Tuning a nanobody against ORF 64b

The starting design is a 119-residue nanobody that meets its target, ORF 64b, with all three CDR loops. Residues are numbered sequentially along each chain, not by an antibody scheme.

Target sequence: MPKISVRAARVNAGFSQDEAAKKLGISRFTLQRYESDPKQIRQGMLEKMRLVYNMDHDNLFFKI

Starting nanobody: QVQLVESGGGLVQPGGSLRLSCAASGFSLSRAAMYWVRQAPGKGPEWLSHMGFFGGYIKYTDSVKGRFTISRDNAKNTLYLQMNSLKPDDTAVYYCVALLYDRDDEKYWGQGTQVTVSS

Structure prediction before any mutation:
Amino acid sequence: MPKISVRAARVNAGFSQDEAAKKLGISRFTLQRYESDPKQIRQGMLEKMRLVYNMDHDNLFFKI
Amino acid sequence: QVQLVESGGGLVQPGGSLRLSCAASGFSLSRAAMYWVRQAPGKGPEWLSHMGFFGGYIKYTDSVKGRFTISRDNAKNTLYLQMNSLKPDDTAVYYCVALLYDRDDEKYWGQGTQVTVSS
Repeated sequence: MPKISVRAARVNAGFSQDEAAKKLGISRFTLQRYESDPKQIRQGMLEKMRLVYNMDHDNLFFKI
Repeated sequence: QVQLVESGGGLVQPGGSLRLSCAASGFSLSRAAMYWVRQAPGKGPEWLSHMGFFGGYIKYTDSVKGRFTISRDNAKNTLYLQMNSLKPDDTAVYYCVALLYDRDDEKYWGQGTQVTVSS
């Protein structure tokens, strides 16, 4: 099962932090904090990230 | 130190083909999302395609889907755009763009290569 960091998944999907934060409905500062310490991310936000980063299409999973 | 250098542009007749190359230095393509972007005179930039570095992630805008193919050769650290069935509307400067894993909020641009599709 391929696992990828939260930060790598964003970059792989082609989003800057500003672009991704806008799509996720959070500040860029909050996204930076999440990428630096992924254990802070609650399951609802992880699921939203999976959708925004199109991870189901490639069967990708987060490495937390 | 990050540098992207496009080549392969030129004058081509409608219906023709061109292959653009983008040589990258200062980073590995294996850790970057790569894009092709074009800008025609008097128009804003059009983001044509991007390719992720993990899991085979590739997208195209509708105007080029089926005609253009993005690919990479990680050993040569080079990105390609194969352009087939070229139309006059494809006339533009074509740029290679990178979003680096370790420099997330900076997209790095090449200087561009001119493609002209005309009889």

CDR1 and CDR2 sit against target residues A8 to G14, with CDR2 also reaching target P2, I4, N54 and L60. CDR3 lies across target V11 and forms salt bridges with target R7, E19 and R28. The structures and the effects of every mutation are computed, not measured. Each round mutates the reference, the nanobody's best version so far.

Round 1 makes F53H and L99I. Binder F53 rests on target A8, V11 and N12, and binder L99 on target V11, G14 and F15. What does this do to predicted affinity? It lowers it. No reliable pose emerges, so new contacts are unknown. A more polar ring or a differently branched chain may fit poorly around target V11.

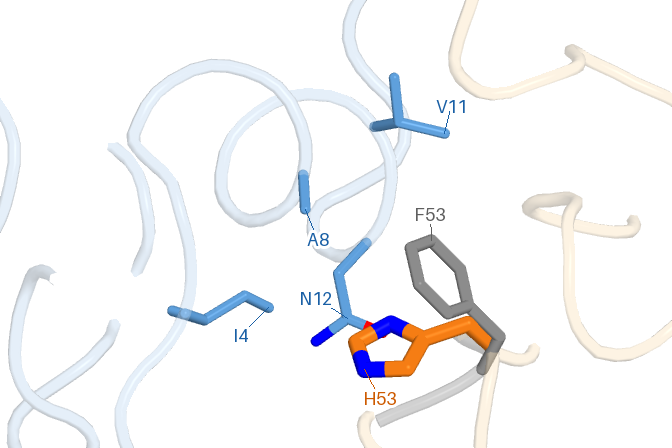
F53H overlaid on the earlier pose near target A8, V11 and N12, with the old side chain gray, the new one orange and target residues blue. Each close-up shows one of several predicted models, with close polar atoms joined by dashes; the discussion ignores those that don't recur across predictions.

Round 2 tries Y101L and K107Y in CDR3. Binder Y101 lies against target R7 and A8, while binder K107 pairs with target E19. Is this an improvement or a regression in predicted binding? A large regression. The pose is too uncertain to explain the drop or assign it to either mutation.

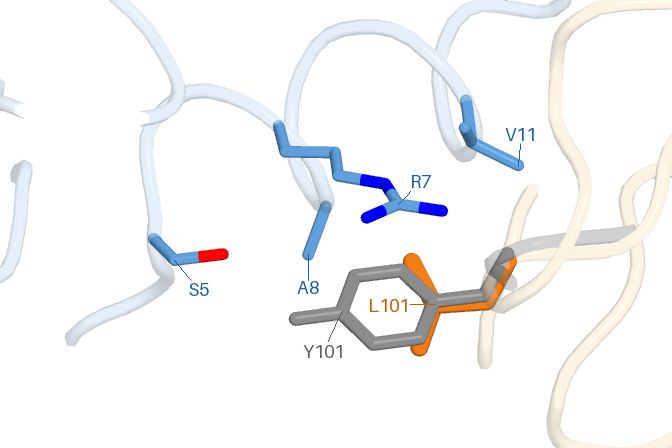
Y101L overlaid on the earlier pose near target R7, A8 and V11.

Round 3 combines H50F, Y57H and L99I. Binder H50 hydrogen-bonds to the target's A13 backbone, Y57 touches target A13 and N54, and L99 covers target V11, G14 and F15. What's the predicted binding verdict? Unfavorable: weaker binding. The pose shifts. Binder H57 bonds to target D58, but F50 cannot replace the histidine's bond, I99 keeps only target V11, and binder Y35 leaves target G14. Those central losses probably outweigh the gains.

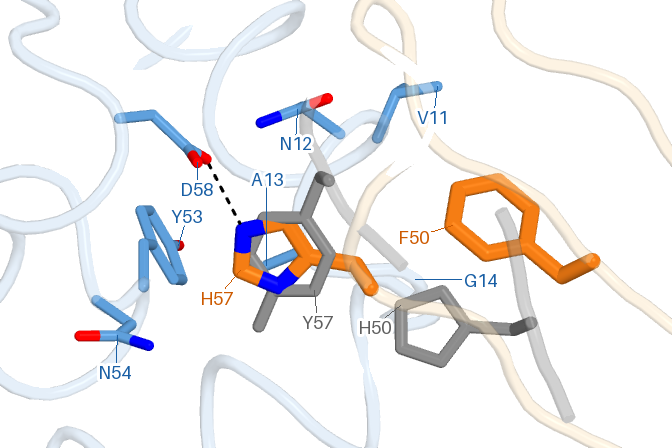
Y57H and H50F near target N12, A13, G14, N54 and D58.

Round 4 pairs F54L with K107Y. Binder F54 sits on target P2, I4 and L60, and K107 forms the salt bridge to target E19. What happens to predicted affinity? Nothing meaningful; it holds steady, and the reference stays. Binder L54 still reaches target I4 and L60, and Y107 hydrogen-bonds to target E19 and G14, plausibly standing in for the salt bridge.

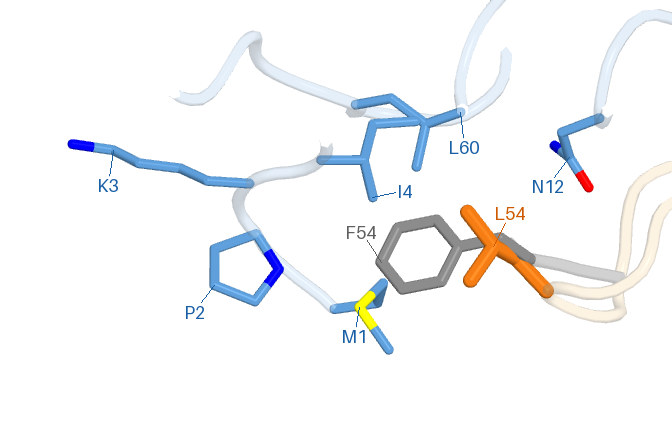
F54L near target P2, I4, N12 and L60.

Round 5 makes G55P and Y101L. Binder G55 only grazes target D58, while Y101 lies against target R7 and A8. Is predicted binding improved or worsened? Improved, and this becomes the reference. Binder L101 keeps those contacts and adds target V11, a natural partner for leucine. P55 has no lasting contact but may stiffen CDR2, where binder Y57 now bonds to the target's Y53 backbone. Given round 2, the benefit seems to depend on the combination.

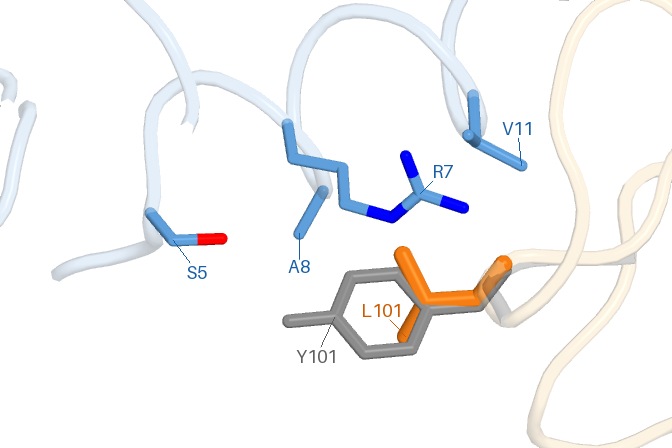
Y101L near target R7, A8 and V11.

Round 6 tries Y35P and Y57H. Binder Y35 hydrogen-bonds to the target's G14 backbone, and Y57 bonds to target Y53 while touching target N12, A13 and D58. What's the verdict on predicted binding? Unfavorable: it weakens. Binder P35 loses steady contact, and binder H57 only brushes target N12 and N54. Both replacements are probably too short to do the tyrosines' work.

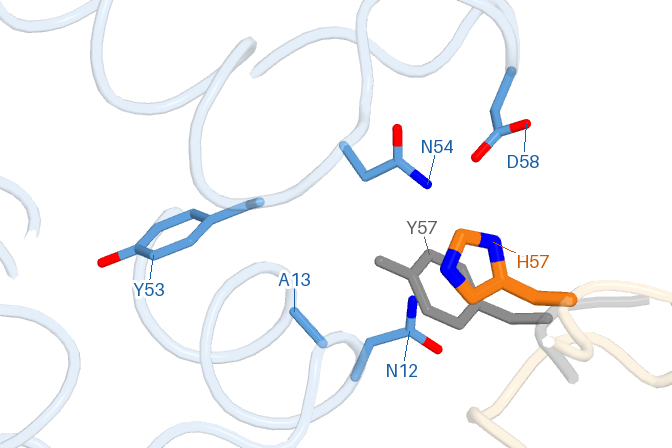
Y57H near target N12, A13, Y53 and D58.

Round 7 brings Y57W and D105E. Binder Y57 bonds to the target's Y53 backbone, while D105 bonds to the target's Q17 backbone and pairs with target R28. What does this do to predicted affinity? It lowers it. Binder W57 spreads onto target N54 and L60 without the hydrogen bond, and E105 loses steady contact. The extra carbon may misplace the acid, even though its charge is unchanged.

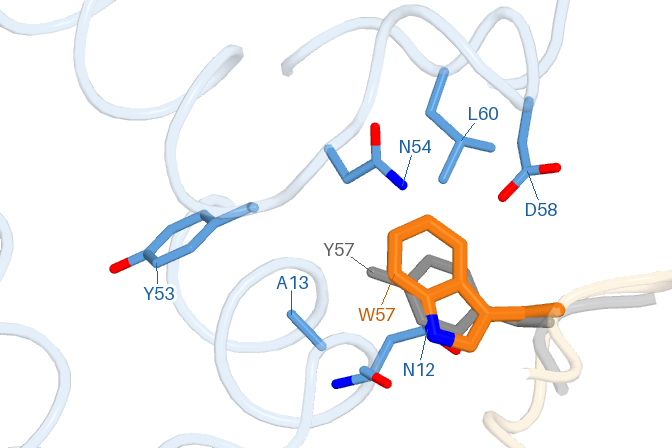
Y57W near target N12, A13, N54, D58 and L60.

Round 8 makes Y57F and D104G. Binder Y57 touches target N12, A13 and D58 and bonds to target Y53, while D104 forms a salt bridge with target R7. Improvement or regression in predicted binding? Neither; it performs on par, and the reference stays. Binder F57 keeps the ring contacts without the bond, and G104 hardly reaches target R7. Neither the hydroxyl nor this salt bridge appears essential.

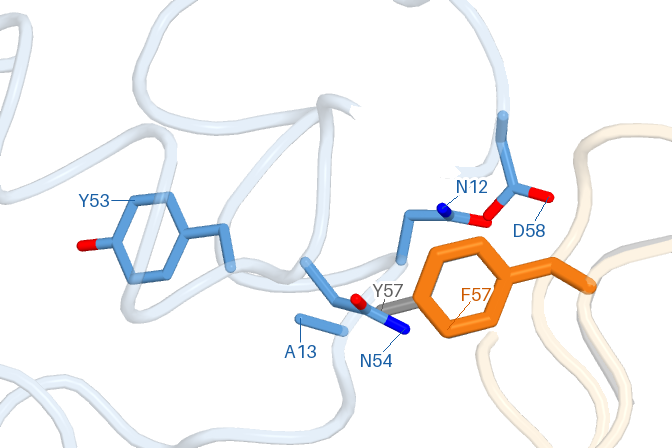
Y57F near target N12, A13, Y53 and D58.

Round 9 tries G56P and L101F. Binder G56 skims target D58, and L101 fits against target R7, A8 and V11. What's the predicted verdict? Unfavorable: much weaker binding. Binder F101 loses target V11, P56 makes no stable contact, and binder F54 lets go of target N12. Proline may distort CDR2 here, or the ring may fit worse than leucine.

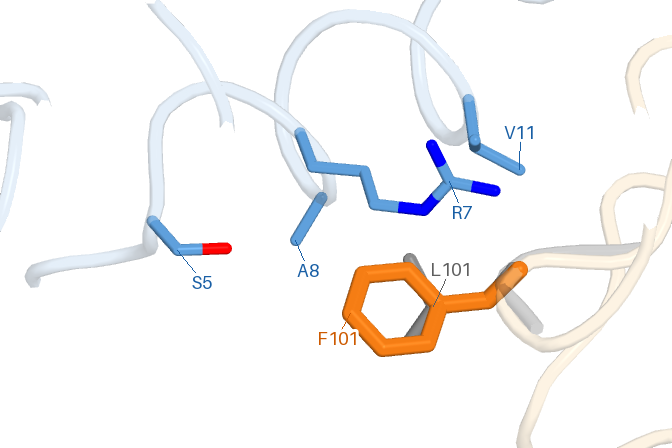
L101F near target R7, A8 and V11.

Round 10 combines G56R and D104Y. Binder G56 lies at the fringe near target D58, and D104 pairs with target R7. How does predicted affinity respond? It falls. Binder R56 finds no steady partner, and Y104 only grazes target R28 and Q32. Since round 8 tolerates losing the salt bridge, added bulk or the loss of a flexible glycine is the likelier cause.

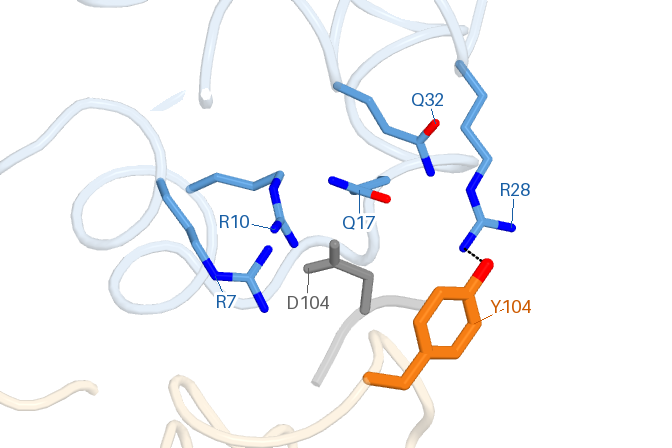
D104Y near target R7, R28 and Q32.

Round 11 makes F53L, L99R and R103L. Binder F53 rests on target A8, V11 and N12, L99 covers target V11, G14 and F15, and R103 brushes target R7. Is this a predicted improvement or regression? A large regression. Binder L53 keeps its partners and L103 gains a backbone bond to target R7, but R99 moves to target S16 and binder Y35 loses target G14. A charge likely suits leucine's nonpolar site poorly.

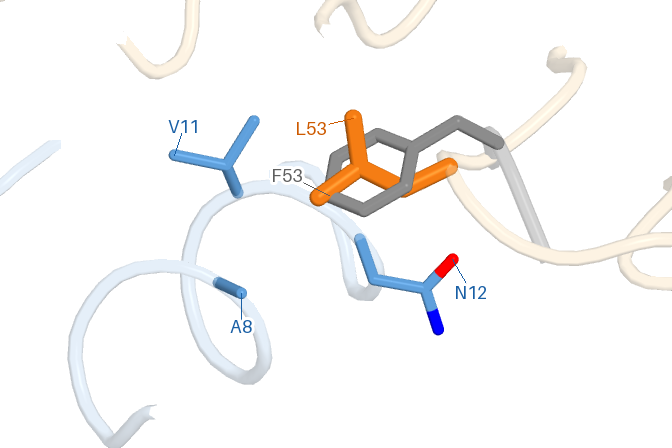
F53L near target A8, V11 and N12.

Round 12 tries K59L, L99K and D105Y. Binder K59 lightly touches target N54, H57 and D58, L99 sits over target V11, and D105 pairs with target R28. What's the predicted binding verdict? Unfavorable: far weaker binding. No trustworthy pose results, though charging a nonpolar contact and removing the acid are both plausible causes.

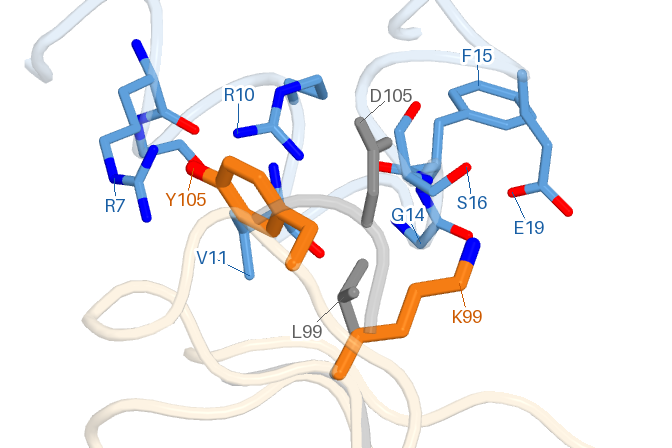
D105Y and L99K overlaid on the earlier pose near target R10, V11, G14, F15 and S16.

Round 13 combines F54L, L100P and E106R. Binder F54 touches target I4, N12 and L60, L100 skims target R7 and V11, and E106 has no steady partner. What does this do to predicted affinity? It raises it, and all three mutations enter the reference. Binder L54 keeps the same partners, P100 grazes target V11, and R106 remains unengaged. The contacts do not explain the gain, although proline might steady CDR3.

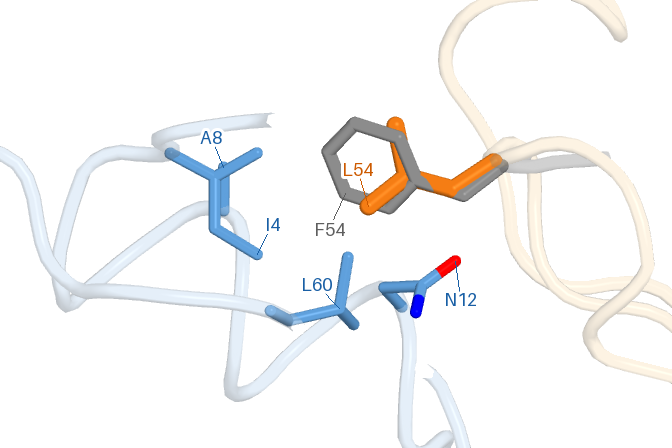
F54L near target I4, N12 and L60.

Round 14 makes L99K and L101Y. Binder L99 covers target V11, G14 and F15, and L101 lies on target R7, A8 and V11. Improvement or regression in predicted binding? A steep regression. Binder K99 keeps only target V11 and sits near target R10, where like charges probably repel. Binder Y101 loses target R7, and Y35 again leaves target G14.

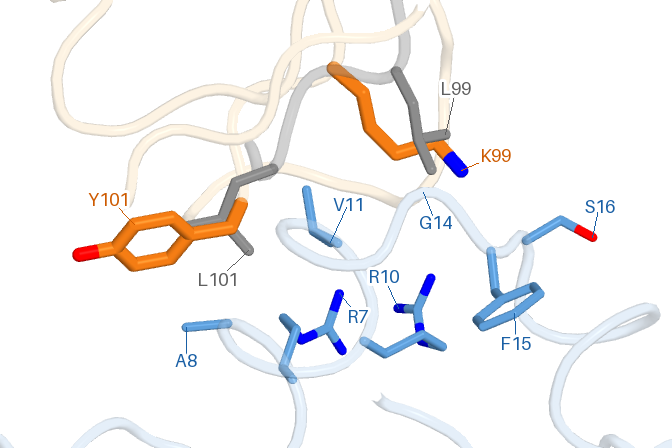
L101Y and L99K near target R7, A8, R10, V11 and G14.

Round 15 tries L54W and K59R. Binder L54 touches target I4, N12 and L60, while K59 just reaches target N54. What's the predicted verdict? Favorable: stronger binding, and both mutations join the reference. Binder W54 spans target P2, I4 and L60, and R59 bonds to the target's N54 backbone and forms a salt bridge with target D58. The broad ring and arginine's branched, charged tip may both contribute.

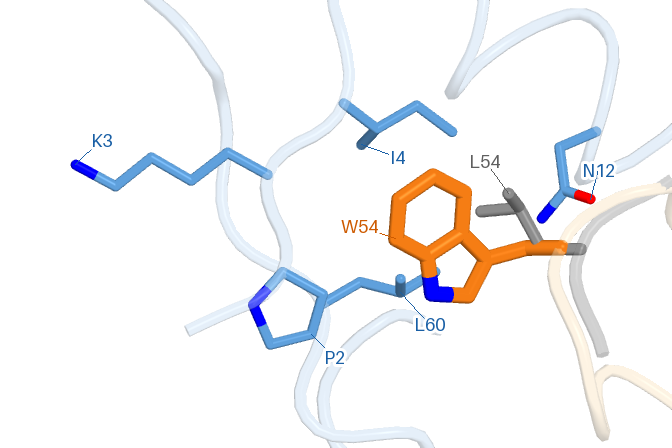
L54W near target P2, I4, N12 and L60.

Round 16 combines F53W, R59L and L101D. Binder F53 rests on target A8, V11 and N12, R59 holds target N54 and D58, and L101 lies on target R7, A8 and V11. What happens to predicted affinity? It drops sharply. Binder W53 loses target V11, and L59 cannot make arginine's polar bonds. Binder D101 gains a salt bridge with target R7 but leaves target A8, apparently too little to offset the losses.

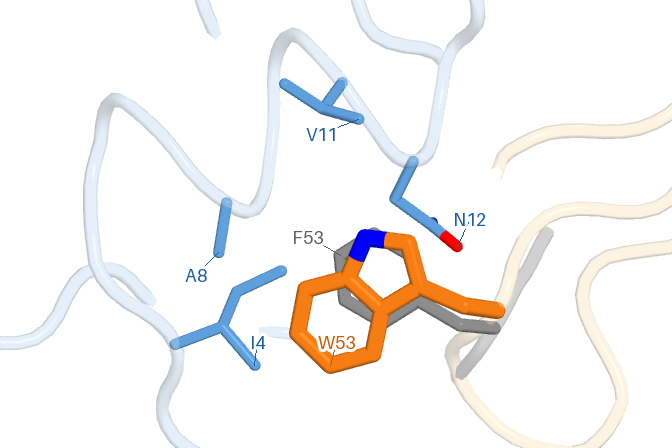
F53W near target A8, V11 and N12.

Round 17 makes D105S and K107P. Binder D105 now pairs with target R10 and R28, and K107 with target E19 while bonding to the target's G14 backbone. Is this an improvement or a regression in predicted binding? A large regression, with no dependable pose. Removing both charges likely unmoors this end of CDR3, and proline may also bend it.

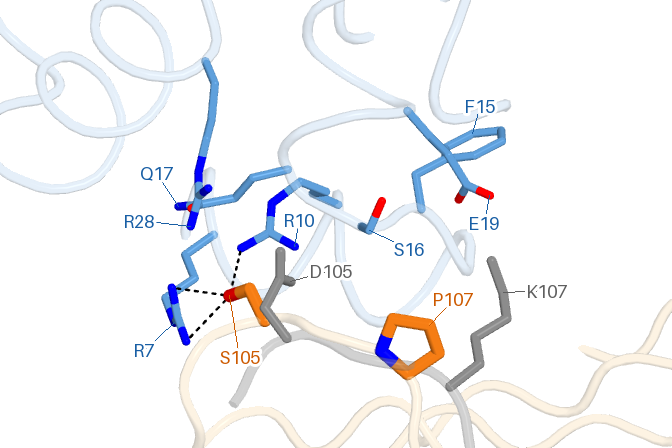
D105S and K107P near target R10, Q17, E19 and R28.

Round 18 tries F53L and L101F. Binder F53 touches target A8, V11 and N12, and L101 touches target R7, A8 and V11. What's the predicted binding verdict? Unfavorable: much weaker binding. Both new residues keep those partners, but binder Y57 loses target A13, Y53 and N54. Exchanging ring and leucine may alter the fit on this helix enough to unsettle CDR2.

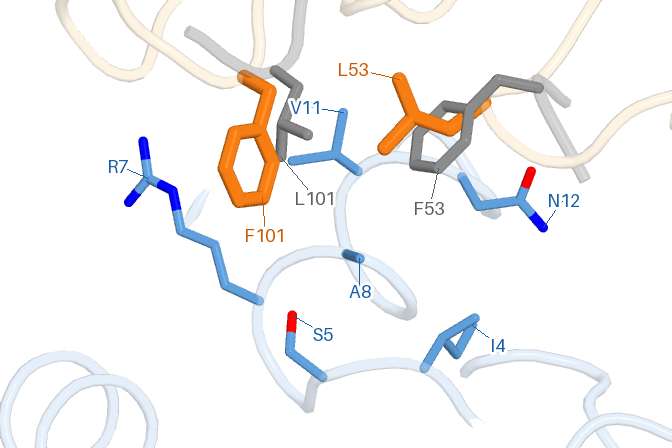
F53L and L101F near target R7, A8, V11 and N12.

The best design comes from round 15 and carries F54W, G55P, K59R, L100P, Y101L and E106R. Its interface is confidently modelled, and it is predicted to bind far better than the start.

Final nanobody: QVQLVESGGGLVQPGGSLRLSCAASGFSLSRAAMYWVRQAPGKGPEWLSHMGFWPGYIRYTDSVKGRFTISRDNAKNTLYLQMNSLKPDDTAVYYCVALPLDRDDRKYWGQGTQVTVSS

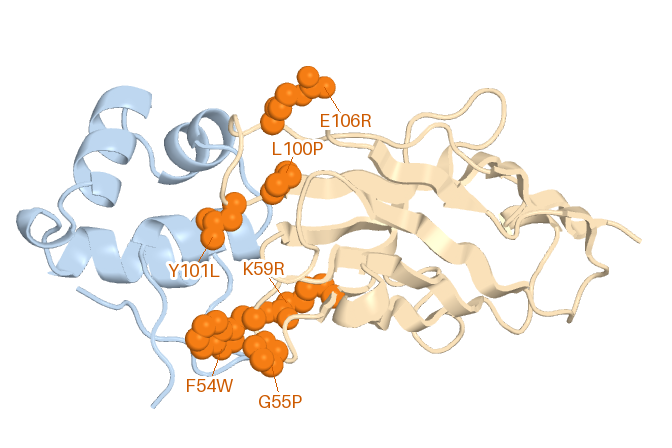
The final complex, with the target pale blue, the binder pale orange and side chains that differ from the start as orange spheres.

The predictions favor a close nonpolar fit around target A8 and V11, supplied by binder F53, L99 and L101, with binder Y35 and H50 bonding to the neighboring target backbone. The target's P2, I4 and L60 patch takes a hydrophobic residue at binder 54, tryptophan in the best design, and binder 57 does well with tyrosine or phenylalanine. Around this core, the favored charges are binder R59 facing target D58, D105 facing target R10 and R28, and K107 facing target E19, though tyrosine can be tolerated at 107.

The predictions disfavor replacing binder F53, L99, D105 or G56, and especially putting a positive charge at 99. These mutations always come with others, so each individual role remains an inference.